# Substitutions in a nanobody designed against a hydrogenase maturation protease

The target was the hydrogenase maturation protease of a Bacteroidota bacterium: MSDGKRYTSPGDSERILFAGIGNLLRSDDGVGVALCRKLMPSEHRQILLAEMSIENYIGKINRMAPEKLILVDCVDFGRRPGYWRFLPVEELKETTFHTHHISLKTVSELFDMPVWVLGIQPRRLEFGESLSPDVQATTDHLAEMINASGGTACFNELSAAICLENQ

The starting nanobody, numbered sequentially along its chain, was: EVQLVESGGGLVQTGGSLRLSCTASGSISIFDVMGWYRQVPGTQYELVAGITSGGKIAYEDSVKGRFTISRDNAKNTLYLQMNSLKPEDTGMYYCAGVHPIYGSSSWGQGTQVTVSS

Predicted structure:
Amino acid sequence: MSDGKRYTSPGDSERILFAGIGNLLRSDDGVGVALCRKLMPSEHRQILLAEMSIENYIGKINRMAPEKLILVDCVDFGRRPGYWRFLPVEELKETTFHTHHISLKTVSELFDMPVWVLGIQPRRLEFGESLSPDVQATTDHLAEMINASGGTACFNELSAAICLENQ
Amino acid sequence: EVQLVESGGGLVQTGGSLRLSCTASGSISIFDVMGWYRQVPGTQYELVAGITSGGKIAYEDSVKGRFTISRDNAKNTLYLQMNSLKPEDTGMYYCAGVHPIYGSSSWGQGTQVTVSS
Repeated sequence: MSDGKRYTSPGDSERILFAGIGNLLRSDDGVGVALCRKLMPSEHRQILLAEMSIENYIGKINRMAPEKLILVDCVDFGRRPGYWRFLPVEELKETTFHTHHISLKTVSELFDMPVWVLGIQPRRLEFGESLSPDVQATTDHLAEMINASGGTACFNELSAAICLENQ
Repeated sequence: EVQLVESGGGLVQTGGSLRLSCTASGSISIFDVMGWYRQVPGTQYELVAGITSGGKIAYEDSVKGRFTISRDNAKNTLYLQMNSLKPEDTGMYYCAGVHPIYGSSSWGQGTQVTVSS
């Protein structure tokens, strides 16, 4: 560090809420919940296991008032299992699939803060309590990356990792 | 526990209008979020329109510009005005409210909307 005159601005330590979405009994459809169970809460990171009922948590999430909300779910990007993307919810395409009861895009209009999606490509969606190896590897990698960072740094790290993997 | 009862469904021709009402047995102001859901037999439930206690409103893309959600706290009633109805809007319509303490939904028993060609 070159000097002790660097100042932390109020916006450097954003509180981010990760909401895990999915069905743990449907193999890789449980990935959002599985990833979020691996995340460690901190002053910059809040965790909510919404499972199959994200719509029931809209009011609670708005009262928690995180600066940003990250929805973690399996998403069909048409790519290899374990592929992942981090993007604003408004950029989701119609080809995303949900095993849940409602559209994440429609529900997201009811949240009071910016909403992003951390989507992970599944291999299997039939009955099963385990993630496929490819999806498990991505889950472990992302959890480690997220746990190592805070607030705004976490957000930047996810965005940077996507750029590297797309090269 | 607050009970929700839907009414106003029925048979209507394409292009017609219906107004659904959802009357609560208590104050609807206790709900963080209220919404209208629909289900066509053999399909999943779909959120048609939602409204938060703070006044944010969302619509499913297929109904934007045709449906309007509103509420009257004094009458403990949630409304869905459905205009320019299409056969694709046919389904059972449910009112639901999310309680802030329990985080669970209260659901009505539904009202049938059938749009004929």

Every structure and outcome here came from computed predictions of the interface, with no affinities measured.

1. The substitution Y102A, in the binder's CDR3, was predicted to boost binding. Neither the tyrosine nor the alanine made a consistent contact with the target, so the contacts did not explain the gain. Removing the large ring may have changed how the loop settled. This variant became the best design so far.

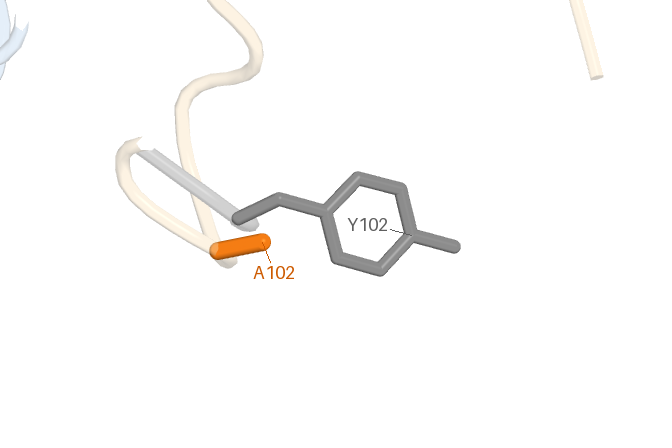
Y102A, with the old side chain in gray and the new one in orange; target residues, blue in close-ups, are too distant to be drawn here. Each close-up shows one of several predicted models, with close polar atoms joined by dashes; the text follows the consensus of the predictions, so the two can differ.

2. With V98K in CDR3, predicted binding stayed about the same. The valine had rested against target N56. The lysine kept that contact, added a hydrogen bond to it and formed a salt bridge with target E55. The cost of ordering a long, charged side chain and removing its surrounding water may have offset those additions. V98 was kept.

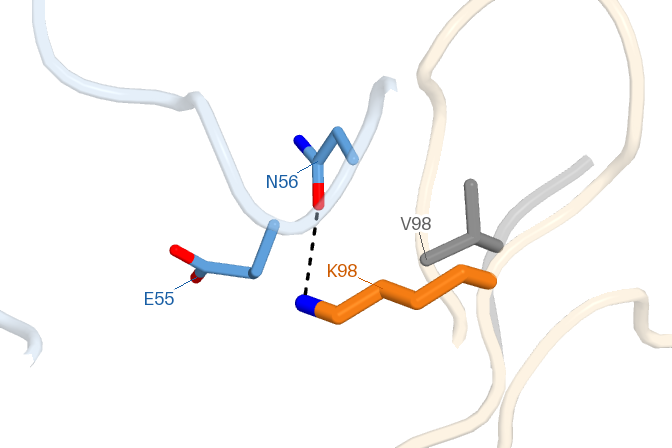
V98K beside target residues E55 and N56.

3. G103P, also in CDR3, improved the modelled interface. The glycine's backbone had hydrogen-bonded to target N56, whereas the proline lay against target Y57. Framework residue L47 also gained a contact with target V107. Proline stiffens a loop and pairs well with aromatic rings, and either property could have outweighed the lost bond. G103P was carried forward with Y102A.

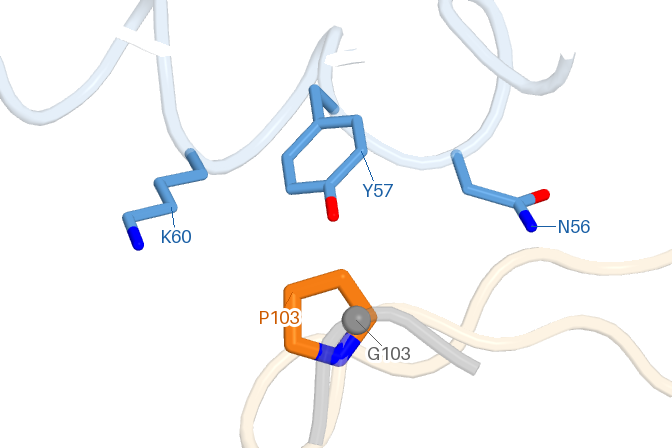
G103P with target residues N56, Y57 and K60.

4. The CDR3 variant S105F was far inferior by the score. The serine had formed a hydrogen bond with target N56, and with phenylalanine there the nanobody could not be placed reliably. A bulky, nonpolar ring was probably a poor match for this polar patch. The serine stayed.

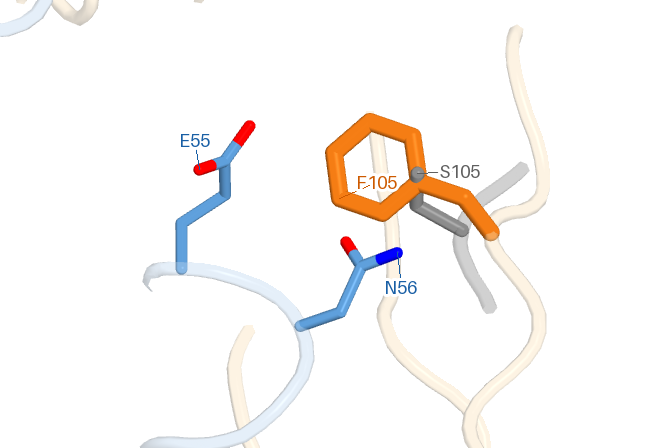
S105F near target residues E55 and N56.

5. A58K in CDR2 and S104A in CDR3 were together predicted to diminish binding sharply. A58 had nestled against target E109 and L110, while S104 had only grazed target N56. The variant had no dependable binding orientation. Lysine may have crowded the target helix, but the two substitutions could not be judged separately, and both were dropped.

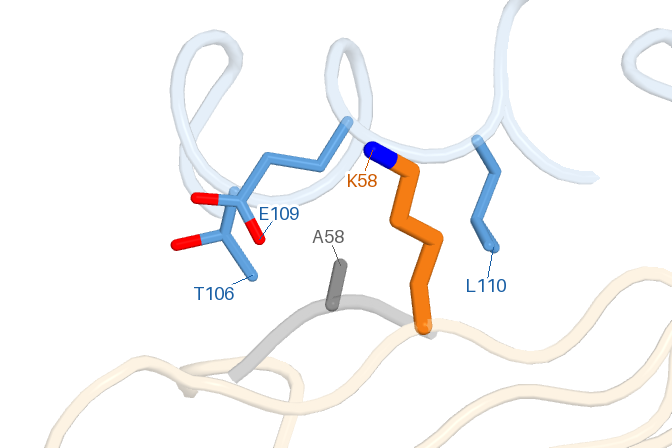
A58K with target residues T106, E109 and L110.

6. When I101R was introduced into CDR3, the modelled interface deteriorated. Neither side chain engaged the target consistently, so the contacts offered no explanation. An indirect effect on the loop's shape or charge was possible. The best design so far kept its isoleucine.

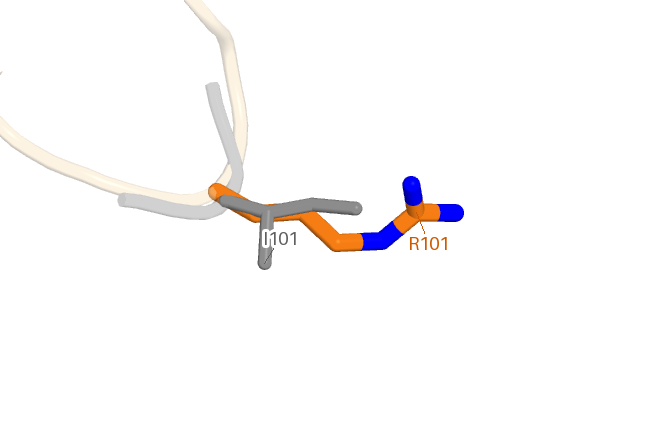
I101R, with no target residue near enough to be drawn.

7. A58N, in CDR2, proved far inferior by the score. The alanine's methyl group had sat against target E109 and L110, but asparagine left the arrangement of the complex uncertain. This single substitution suggested that the close approach to the target helix left little room for a larger, more polar side chain. A58 was retained.

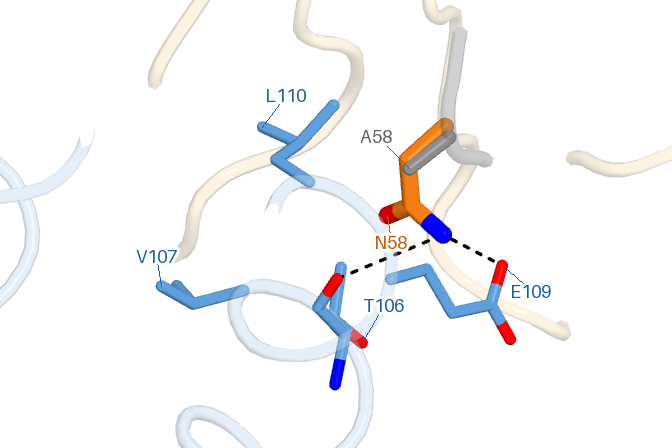
A58N beside target residues T106, V107, E109 and L110.

8. The CDR1 substitution D32G was predicted to diminish binding greatly. The aspartate had leaned on target G59 and formed a salt bridge with target R63. With glycine, no convincing complex emerged. Losing the charge pair was a likely cause, although glycine may also have loosened the loop. The variant was set aside.

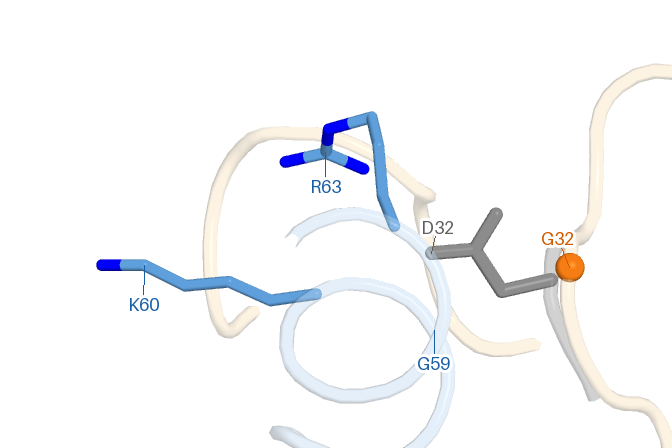
D32G with target residues G59, K60 and R63.

9. Combining V33T in CDR1 with S53N in CDR2 gave a variant that was superior by the score. V33 had pressed against target I58, whereas the similarly sized but more polar threonine only skimmed target I58, G59 and L110. Position 53 had no lasting contact before or after. Meanwhile, binder K56 traded a salt bridge with target D112 for packing against target F111 and D112. These shifts did not clearly explain the gain, and neither substitution could be credited alone. Both joined the best design so far.

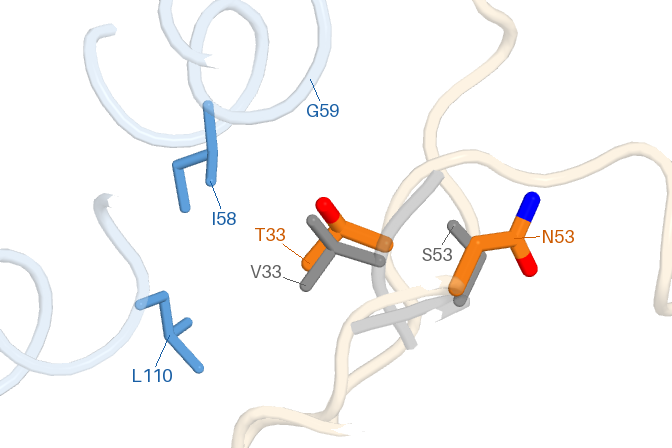
V33T and S53N with target residues I58, G59 and L110.

10. V98K was tried again in the updated design, and the modelled interface deteriorated. The valine had contacted only target N56. The lysine lay against target E55 and N56 and hydrogen-bonded to the latter, but lacked the salt bridge seen in variant 2. Its charge may therefore have been less well compensated, a reminder that a substitution's effect can depend on the surrounding sequence. Valine remained.

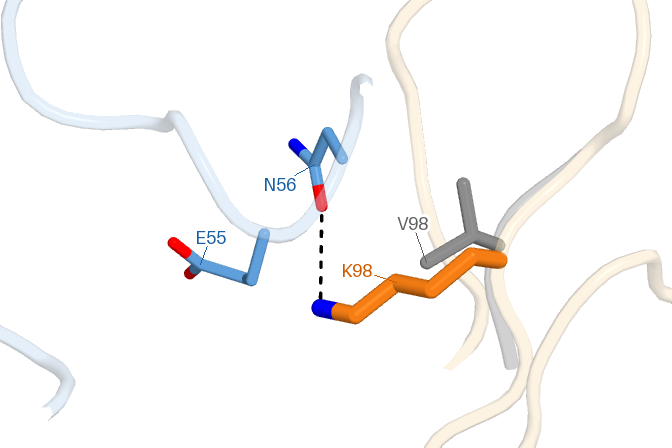
V98K alongside target residues E55 and N56.

11. D32F in CDR1, paired with S104P in CDR3, was predicted to diminish binding severely. The nanobody's position on the target became unclear. Phenylalanine could not reproduce the aspartate's salt bridge with target R63, and proline may have distorted CDR3 where the serine had lightly brushed target N56. Either could have been responsible, and neither was kept.

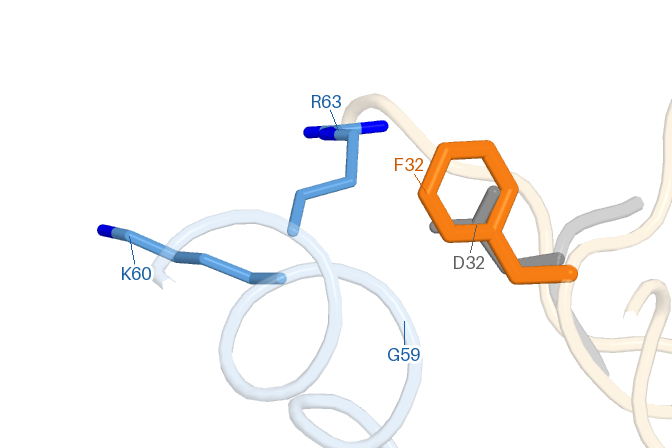
D32F near target residues G59, K60 and R63.

12. The CDR2 variant I57Y was roughly level with the best design so far by the score. Isoleucine and tyrosine both made only glancing contact with target E109 and L110. The position apparently lay at the rim of the interface, where a ring could fit without contributing much. I57 stayed in place.

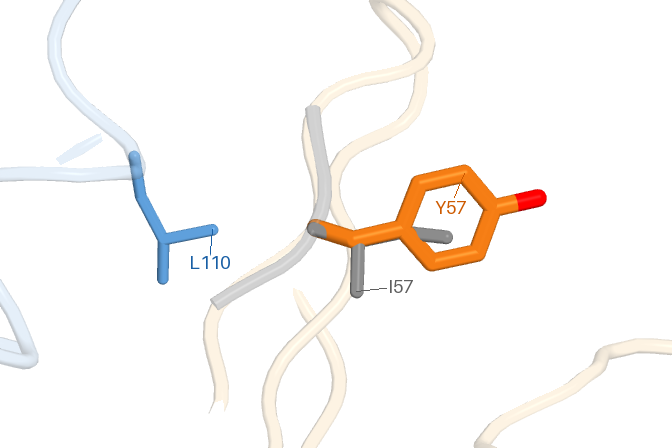
I57Y beside target residue L110.

13. With V98R in CDR3, the modelled interface deteriorated badly. The valine had fitted against target N56, while the arginine variant found no well-defined placement. Taken with the two lysine variants, this suggested that a long, positive side chain offered no advantage here, despite the nearby negative charge of target E55. The substitution was discarded.

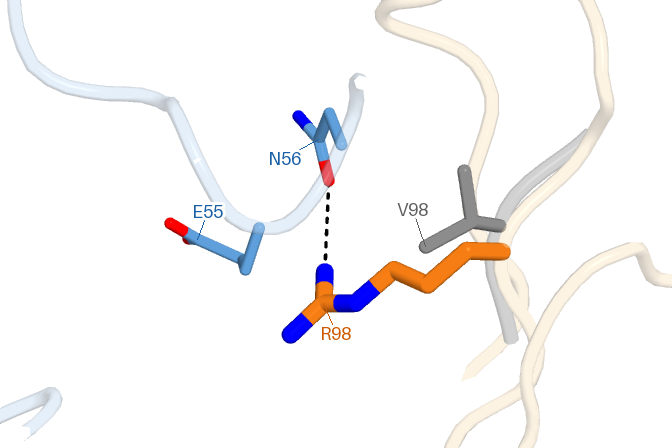
V98R with target residues E55 and N56.

14. A58F, in CDR2, was far inferior by the score. The alanine had been tucked against target T106, E109 and L110, and phenylalanine yielded no trustworthy model of the complex. Because both a polar and a nonpolar replacement had now fared poorly on their own, size seemed the likeliest constraint. Alanine was kept.

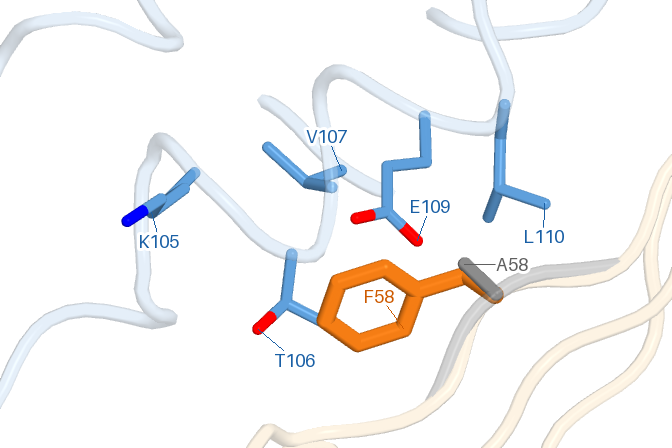
A58F, laid onto the earlier design's pose, with target residues K105, T106, V107, E109 and L110.

15. T33F in CDR1 and the reversion P103G in CDR3 were jointly predicted to diminish binding by a wide margin. The phenylalanine made fuller contact with target I58 and L110 than threonine had, but the glycine gave up the proline's contact with target Y57 and scarcely reached target N56. In the framework, L47 gained a backbone-to-backbone hydrogen bond with target H101 but lost its contact with target T106, and binder Y37 came away from target I102. The nanobody may have shifted, though neither substitution could be singled out. Both were rejected.

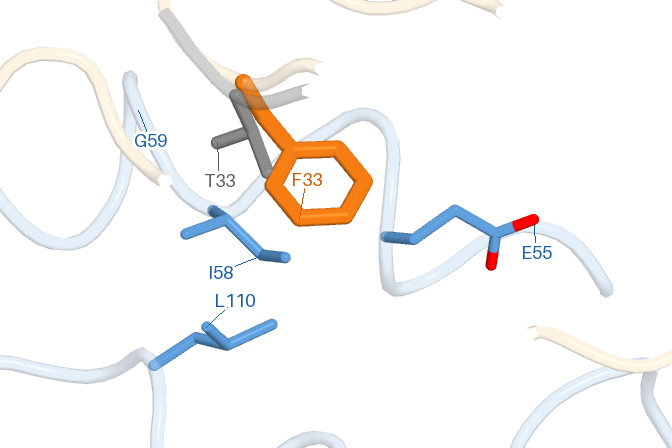
T33F with target residues E55, I58, G59 and L110.

16. S105G, in CDR3, was inferior by the score. By this stage the serine made only faint contact with target N56, as did the glycine, so the contacts did not account for the decline. Extra backbone flexibility was one possible cause. S105 was retained.

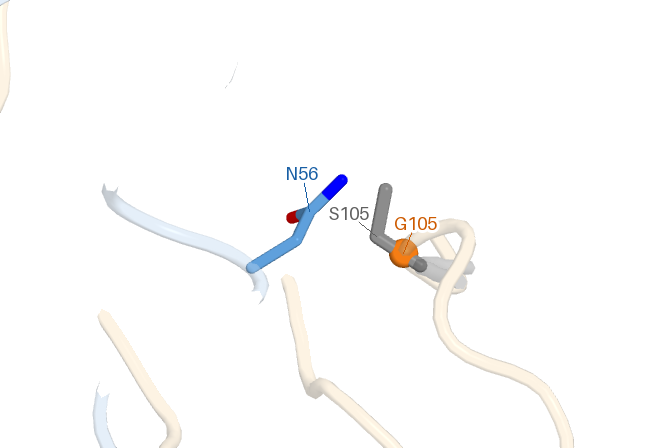
S105G beside target residue N56.

17. After D32L in CDR1 and S105P in CDR3, the modelled interface deteriorated steeply. The leucine rested on target G59 and R63 but could not form the aspartate's salt bridge. The proline sat more closely against target N56 than serine had, and binder T33 and Y37 gained contacts with target I58 and E55, respectively. However, target T106 lost both its contact with binder L47 and its hydrogen bond with binder E60. The new packing apparently could not make up for these losses, although each substitution's share was unresolved. Neither was carried forward.

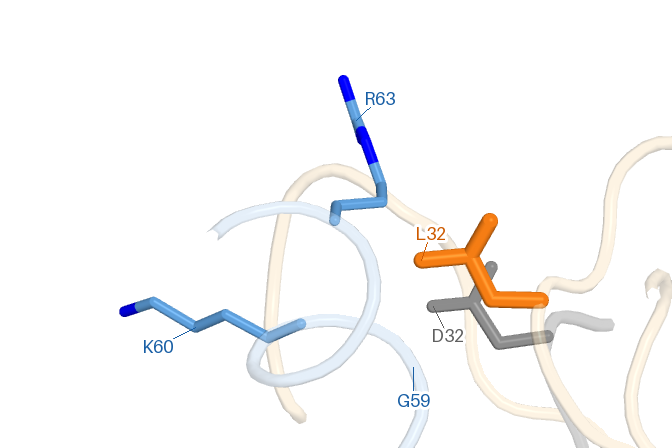
D32L with target residues G59, K60 and R63.

The best design overall was variant 9, which carried V33T, S53N, Y102A and G103P. It was far superior to the starting nanobody by the score, and its interface was predicted with moderate confidence.

Its sequence was: EVQLVESGGGLVQTGGSLRLSCTASGSISIFDTMGWYRQVPGTQYELVAGITNGGKIAYEDSVKGRFTISRDNAKNTLYLQMNSLKPEDTGMYYCAGVHPIAPSSSWGQGTQVTVSS

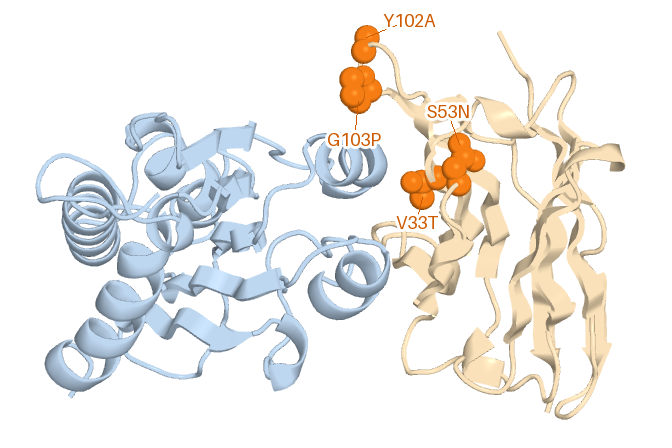
The whole final complex, with the target in pale blue, the binder in pale orange and the side chains changed by V33T, S53N, Y102A and G103P as orange spheres.

Against this target, the predictions favored a binder that covered the largely nonpolar patch at target I102, T106, V107 and L110, using framework Y37 and L47 together with T52 and a small alanine at 58 in CDR2. Polar interactions accompanied this packing. An acidic side chain at binder position 32 paired with target R63, and every variant lacking it fared much worse. Binder K64 paired with target E109, while binder E60 and K56 hydrogen-bonded to target T106 and the backbone of target F111, respectively. Of these binder positions only 32 and 58 were varied, so the case for the others rested on modelled contacts alone.

In CDR3, the predictions favored a compact valine at 98 against target N56, alanine at 102 and proline at 103 against target Y57, with isoleucine kept at 101 and serine at 105. They weighed against enlarging binder position 58, removing the charge at 32, placing arginine at 101 or putting phenylalanine or glycine at 105. Long, positive side chains at 98 were neutral at best, even when they added contacts.